# Mutating a nanobody against a DUF427 protein

The target was a DUF427 domain-containing protein from Goekera deserti, possibly a single domain of it: MTTARWNGTVIAESDDIVTVEGNAYFPRESVVGDVLRPSATTSHCPWKGEASYFSLEVDGKTNTDAVWTYDAPKDAAAEITGRLAFWKGVEVS

The starting binder was a nanobody, numbered here sequentially rather than by an antibody scheme: QVQLVESGGGLVQPGGSLRLSCAASGFTFSNYAMAWFRQAPGKEREGVSWLRSGVDYTTYVDSVKDRFTISRHNANNTVYLQMNMLKPEDTAIYYCAAYPNGPMTDDPEFYDYWGQGTQVTVSS

The two are predicted to dock like this:
Amino acid sequence: MTTARWNGTVIAESDDIVTVEGNAYFPRESVVGDVLRPSATTSHCPWKGEASYFSLEVDGKTNTDAVWTYDAPKDAAAEITGRLAFWKGVEVS
Amino acid sequence: QVQLVESGGGLVQPGGSLRLSCAASGFTFSNYAMAWFRQAPGKEREGVSWLRSGVDYTTYVDSVKDRFTISRHNANNTVYLQMNMLKPEDTAIYYCAAYPNGPMTDDPEFYDYWGQGTQVTVSS
């Protein structure tokens, strides 16, 4: 069981993790509660393709762009399609 | 004060080798991913190689794969780029850059810190 926590609050939890480049990728459905907020931020990875972002909102606090995902990755990264990864102070254990 | 200082550039003939160094100070080096970018005259800055902090993951753009090797030496806060089989197309200013271990990206605006650059010229 792998858990993502921000400010002591569990935001995702799953036994079904894919690890790529040392980042844990959670199934989208593993998010606990209504904590994801849309973001217009994108970034480009040379081998994975375009990443999209969500912000986290928990108990009235916002962590901007703390979640990334590849909804249409390049073939080499197909195994993480639609999964969520966390950074910016989100603890994964 | 954060500093990244590149060195090791110069003039080299095609087929030759150079080793670039990037000395880092003013931040917790082991917590940052490191990357090399380059900018040729008249072109946009492009990513070349990436090294993730905390795991042994390296990535290269196709044009330099199997010719360039990125590495780091945490004890002296230095990242290296070994460049072999150099071609005229590799002529550029090479920049060292650092960002937290988020998603890997070649978008320059995601990088927190940049060096001043070192010139590499490959010419007969």

The target site comprised Glu21 to Asn23, a strand and loop spanning Thr41 to Lys48, and the aromatic residues Tyr53, Trp68, Tyr70 and Trp87. The nanobody met it with two binding loops, CDR2 and CDR3. All structures and outcomes here were computed, not measured.

## Round 1

The binder received proline in place of Thr105 and tyrosine in place of Phe110, both in CDR3. Threonine had hydrogen-bonded to the backbone of target His44, and phenylalanine had rested against target Ser43 and Tyr53.

Predicted affinity fell sharply. The pose shifted, and both new residues only grazed the target. Proline cannot donate a hydrogen bond and may have distorted the loop, although the tyrosine could also have been responsible.

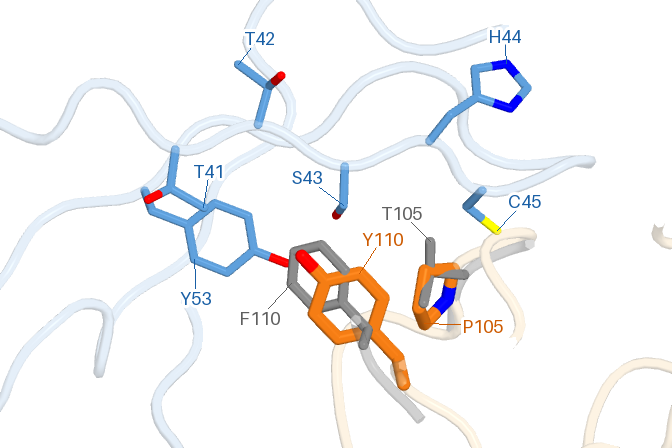
Proline in place of Thr105 and tyrosine in place of Phe110 near target Ser43 and His44, with old side chains gray, new ones orange and target residues blue. These views use one predicted model apiece and draw its polar contacts as dashes; the discussion ignores those that don't recur across predictions.

## Round 2

Glutamine went in place of CDR2 Arg52, which had hydrogen-bonded to target Asn23 and the Glu21 backbone.

Predicted binding was essentially unchanged, and arginine stayed. Glutamine lay against Glu21 without those bonds, suggesting that they were dispensable or offset by new packing.

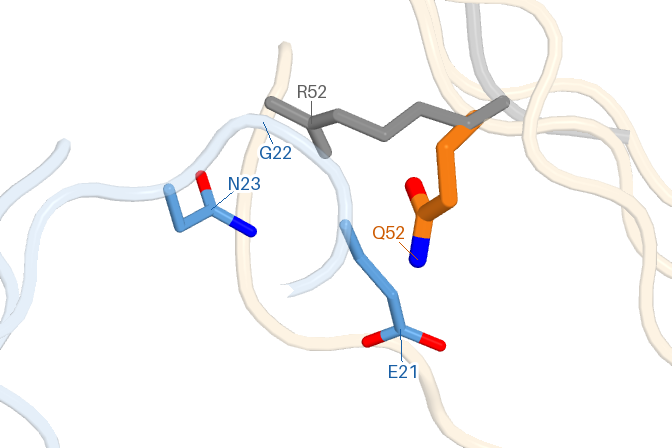
Glutamine in place of Arg52, beside target Glu21 and Asn23.

## Round 3

This round put isoleucine in place of CDR2 Trp50 and tyrosine in place of CDR3 Met104. Both old residues had touched target Pro46, with methionine also reaching Glu21, Cys45 and Trp47.

The design ranked lower. Ile50 made no lasting contact, Tyr104 kept only Cys45, and binder Asp106 lost its backbone pairing with target His44. Either change of shape may have spoiled the fit around Pro46.

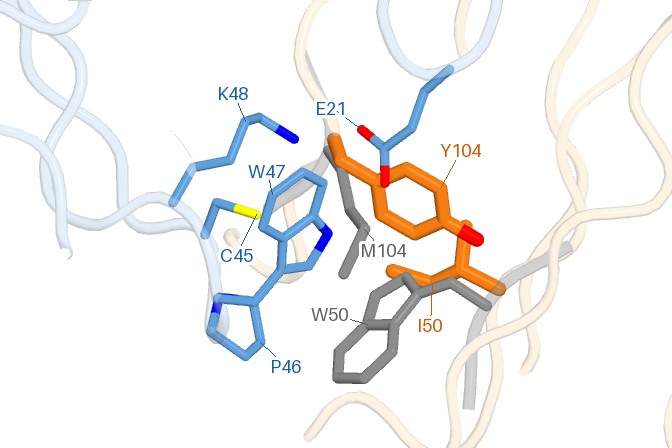
Isoleucine in place of Trp50 and tyrosine in place of Met104, with target Cys45 and Pro46.

## Round 4

Next came phenylalanine in place of CDR2 Tyr57, which had touched target Glu21, and arginine in place of Thr105, which had bonded to target His44.

The modelled interaction got weaker. Phe57 reached target Glu21 and Trp47, and Arg105 met Ser43 and Trp87, but binder Asp107 lost its hydrogen bond to the His44 backbone. The added packing perhaps could not repay the lost bonding.

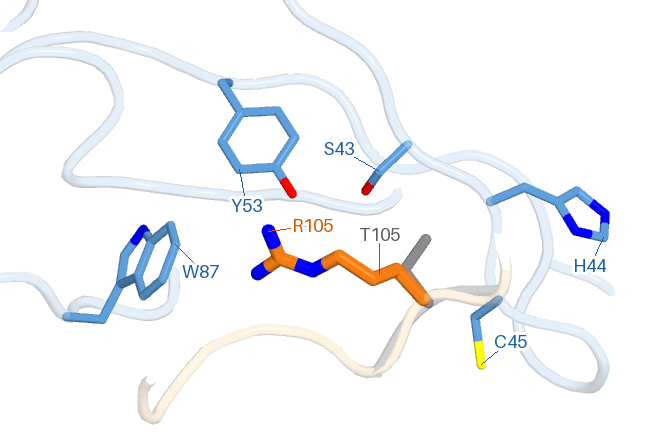
Arginine in place of Thr105, with target Ser43, His44 and Trp87.

## Round 5

Prolines were placed at two binder positions, in place of Tyr57, beside target Glu21, and Asp107, bonded to the target His44 backbone.

Predicted binding was greatly reduced, and no reliable pose emerged. Proline restricts the backbone and may have bent either loop unfavorably.

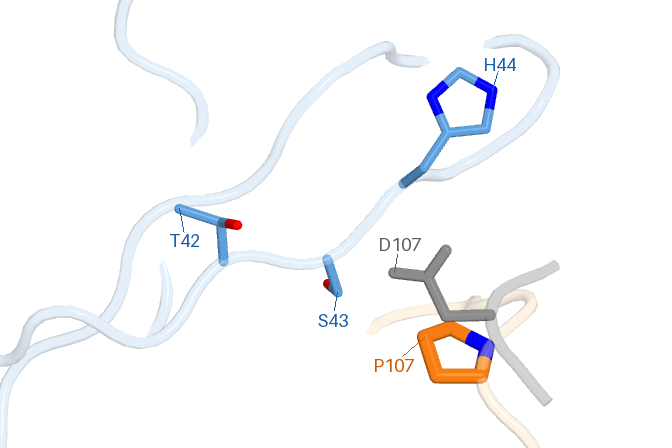
Proline in place of Asp107, near target Ser43 and His44.

## Round 6

The mutations were arginine in place of CDR2 Val55 and leucine in place of Met104. Valine had brushed target Gly22, while methionine had contacted Glu21 and Cys45 through Trp47.

Predicted affinity rose, making this the best design so far, and both mutations were kept. Leu104 held all those contacts except Trp47, and binder Tyr57 gained target Gly22. Arg55 had no steady partner, so leucine's compact hydrophobic shape was a plausible cause, though it was not tested alone.

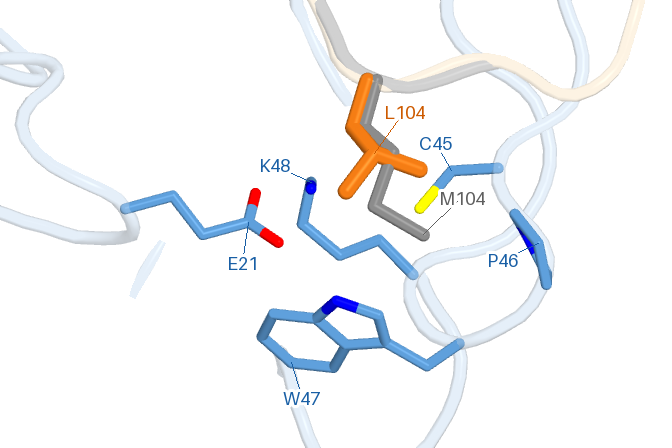
Leucine in place of Met104, with target Glu21, Cys45 and Pro46.

## Round 7

CDR3 received isoleucine in place of Gly102 and asparagine in place of Asp107. Glycine had skimmed target Asn23, Trp68 and Trp87; aspartate had touched Ser43 and bonded to the His44 backbone.

This variant ranked lower than the best design so far. Asn107 preserved its predecessor's contacts and Ile102 packed against Trp87, so the contacts did not explain the decline.

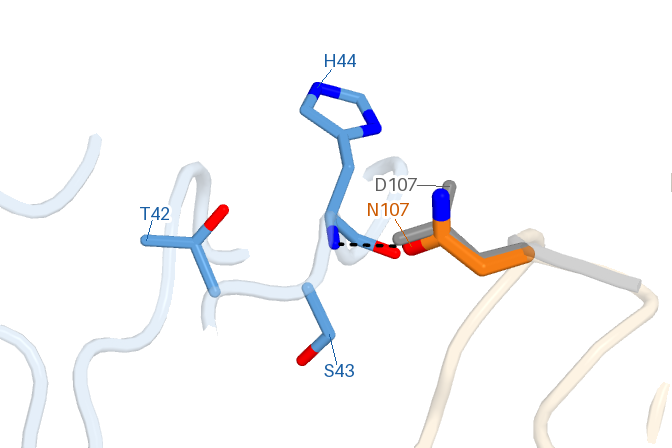
Asparagine in place of Asp107, beside target Ser43 and His44.

## Round 8

A single mutation put isoleucine in place of Thr105, which had still been hydrogen-bonded to the target His44 backbone.

Predicted binding was improved, and isoleucine was carried forward. It packed against target Ser43, while the backbone of binder Gly102 gained a bond to target Asn23. A larger branched, nonpolar side chain may have reseated the loop favorably, despite lost packing at target Glu21 and Tyr53.

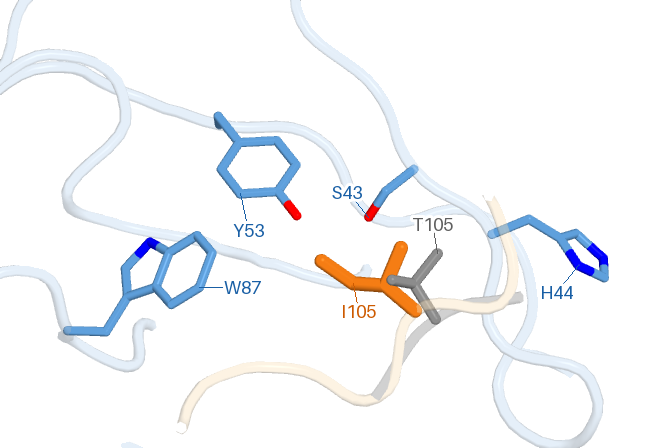
Isoleucine in place of Thr105, with target Ser43 and His44.

## Round 9

Valine was tried in place of Pro103, together with leucine in place of Ile105. The CDR3 proline had nestled against target Tyr53, Trp68 and Trp87, and isoleucine against Ser43.

The modelled interaction became much weaker, with no dependable pose. Losing the proline's fit against the aromatic rings was a likely cause, but leucine's share was unknown.

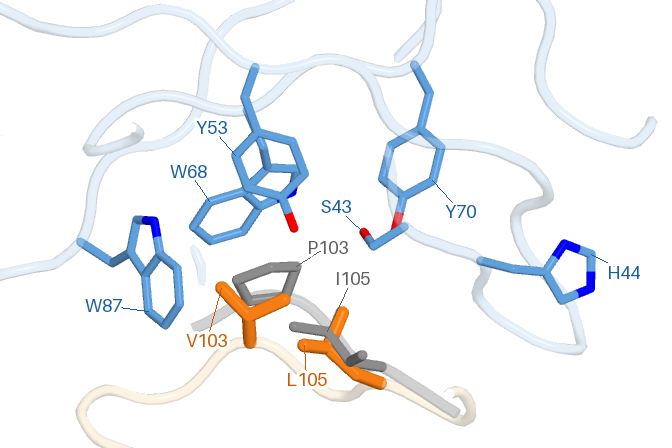
Valine in place of Pro103 and leucine in place of Ile105, with target Ser43, Tyr53, Trp68 and Trp87.

## Round 10

The binder took serine in place of Tyr57, which had covered target Glu21 and Gly22, and tryptophan in place of CDR3 Tyr99, which had touched target Trp87.

Predicted affinity fell. Trp99 still met Trp87, but Ser57 scarcely reached Glu21, suggesting that serine was too small to replace the ring.

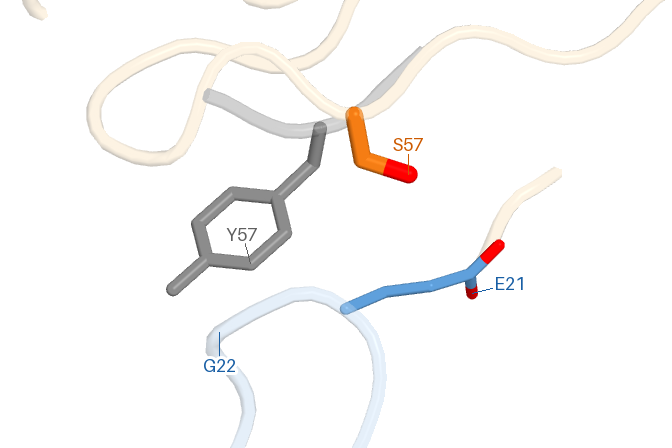
Serine in place of Tyr57, near target Glu21 and Gly22.

## Round 11

Lysine went in place of Tyr57 and valine in place of Ile105. Tyrosine had lain against target Glu21 and Gly22, and isoleucine against Ser43.

Predicted binding was reduced. Lys57 kept only Glu21; Val105 still touched Ser43, but binder Asp107 no longer did. Losing either the flat ring or some nonpolar bulk may have loosened the fit.

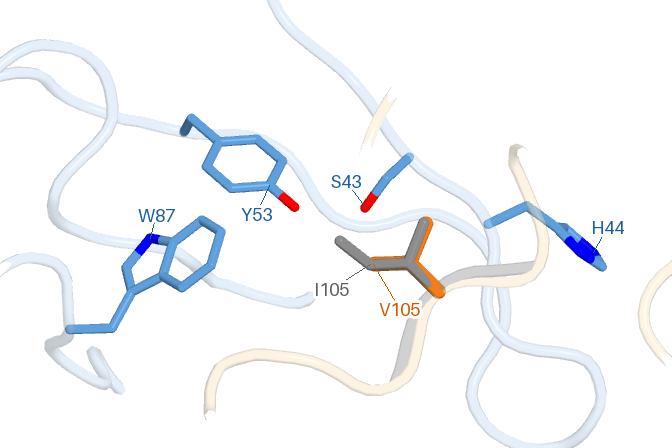
Valine in place of Ile105, with target Ser43 and His44.

## Round 12

This round introduced isoleucine in place of CDR1 Ala33, which had no steady target contact, and lysine in place of Asp106. Aspartate had packed against target His44 and Pro46, joining His44 through a backbone-to-backbone hydrogen bond and further hydrogen bonding.

The design ranked higher, and both mutations were retained. Lys106 kept the packing and backbone pairing, Ile33 still lacked a partner, and binder Arg55 now bonded to target Asn23 and the Glu21 and Gly22 backbones. These bonds may have outweighed those lost by binder residues 102 and 106, but neither mutation could be credited alone.

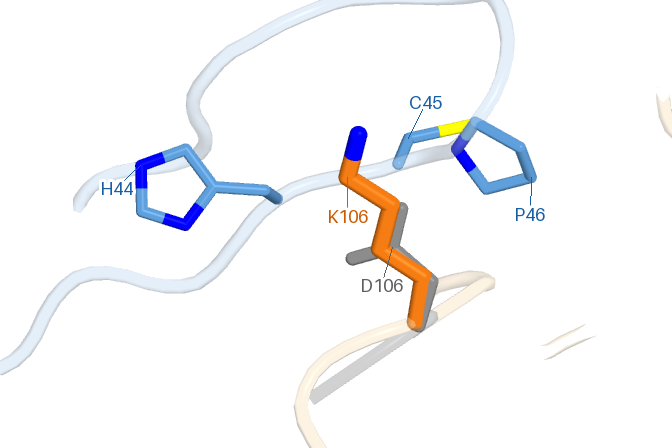
Lysine in place of Asp106, beside target His44 and Pro46.

## Round 13

Arginine in place of Lys106 was combined with tyrosine in place of Phe110. Lysine had engaged target His44 and Pro46, and phenylalanine Thr41 and Ser43.

Predicted affinity dropped steeply, leaving the pose uncertain. As in round 1, tyrosine's hydroxyl may have fitted poorly, although again a second mutation clouded the cause.

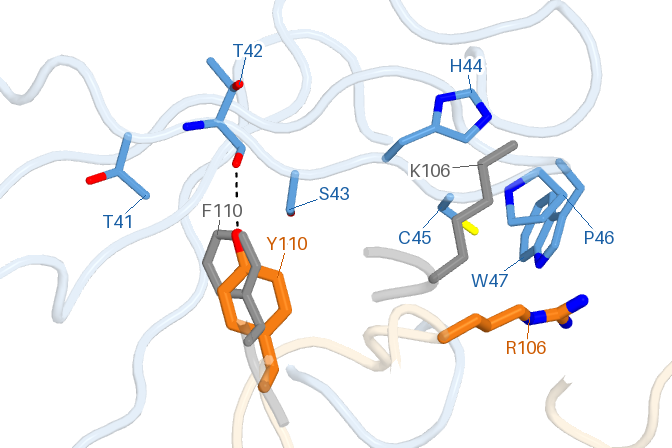
Arginine in place of Lys106 and tyrosine in place of Phe110, along target Thr41 to Trp47.

## Round 14

Isoleucine alone went in place of Pro103, the partner of target Tyr53, Trp68 and Trp87.

The variant ranked far lower and could not be placed confidently. Hydrophobicity alone apparently could not replace proline's compact ring.

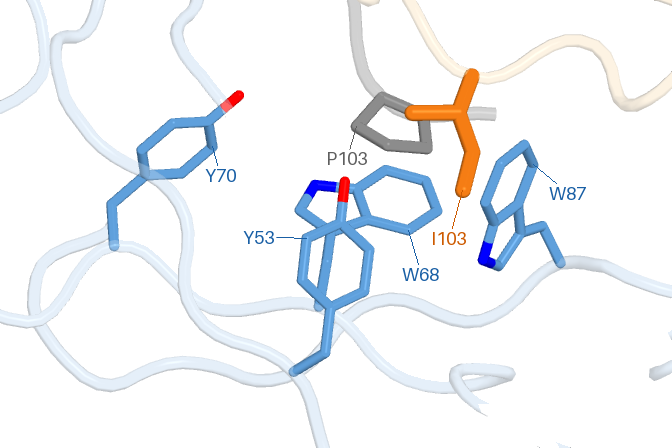
Isoleucine in place of Pro103, laid onto the earlier pose beside target Tyr53, Trp68 and Trp87.

## Round 15

Leucine was then tried in place of Pro103, which had faced those same aromatic residues.

Predicted binding was greatly reduced, again without a trustworthy pose. Moving the side-chain branch did not help, suggesting that proline's shape or backbone restraint mattered.

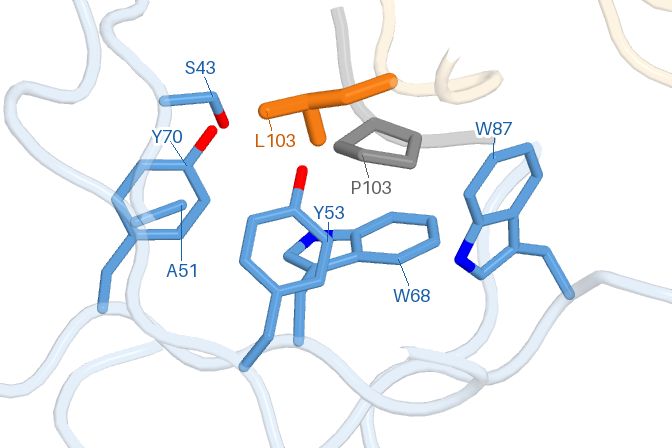
Leucine in place of Pro103, with target Tyr53, Trp68 and Trp87.

## Round 16

The binder received arginine in place of Gly102 and histidine in place of Lys106. Glycine had lightly touched target Asn23, Trp68 and Trp87, while lysine had paired with His44 and contacted Pro46.

The modelled interaction got far weaker, and no settled pose resulted. Arginine may have crowded the loop beside Pro103, though histidine could also have contributed.

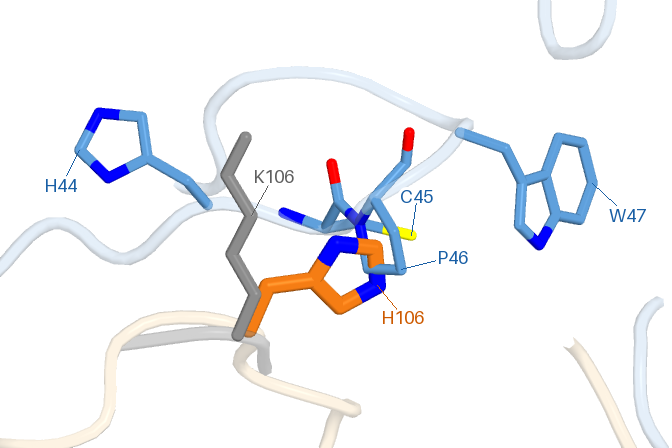
Histidine in place of Lys106, laid onto the earlier pose beside target His44 and Pro46.

## What the predictions favored

The best design overall came from round 12 and ranked far higher than the start. It carried Ile33, Arg55, Leu104, Ile105 and Lys106: QVQLVESGGGLVQPGGSLRLSCAASGFTFSNYIMAWFRQAPGKEREGVSWLRSGRDYTTYVDSVKDRFTISRHNANNTVYLQMNMLKPEDTAIYYCAAYPNGPLIKDPEFYDYWGQGTQVTVSS

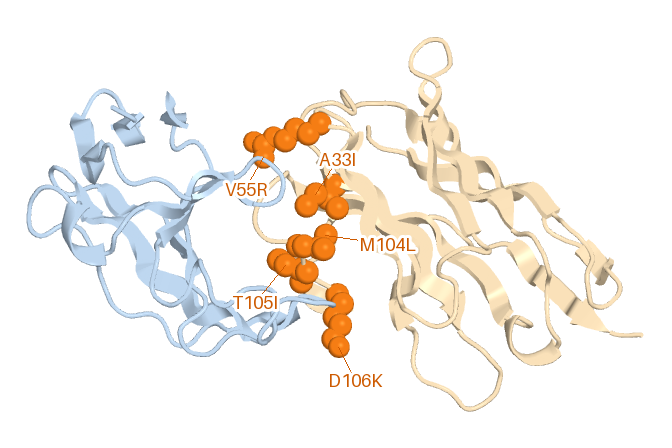
The final complex, with the target pale blue, the binder pale orange and mutated side chains as orange spheres.

The predictions favored a CDR3 with proline at 103 against target Tyr53, Trp68 and Trp87, followed by nonpolar residues: leucine at 104 against Cys45 and Pro46, and isoleucine at 105 against Ser43. Binder residues 106 and 107 hydrogen-bonded to target His44, with the backbone pairing at 106 surviving a charge reversal. In CDR2, the favored design set Trp50 against target Pro46, and Tyr57 with Arg52 and Arg55 around target Glu21 to Asn23.

The clearest change to avoid was replacing binder Pro103. Predictions also disfavored prolines at 57, 105 or 107, bulky residues at 102, loss of the ring at 57 and tyrosine at 110, although each of these was tested only alongside another mutation.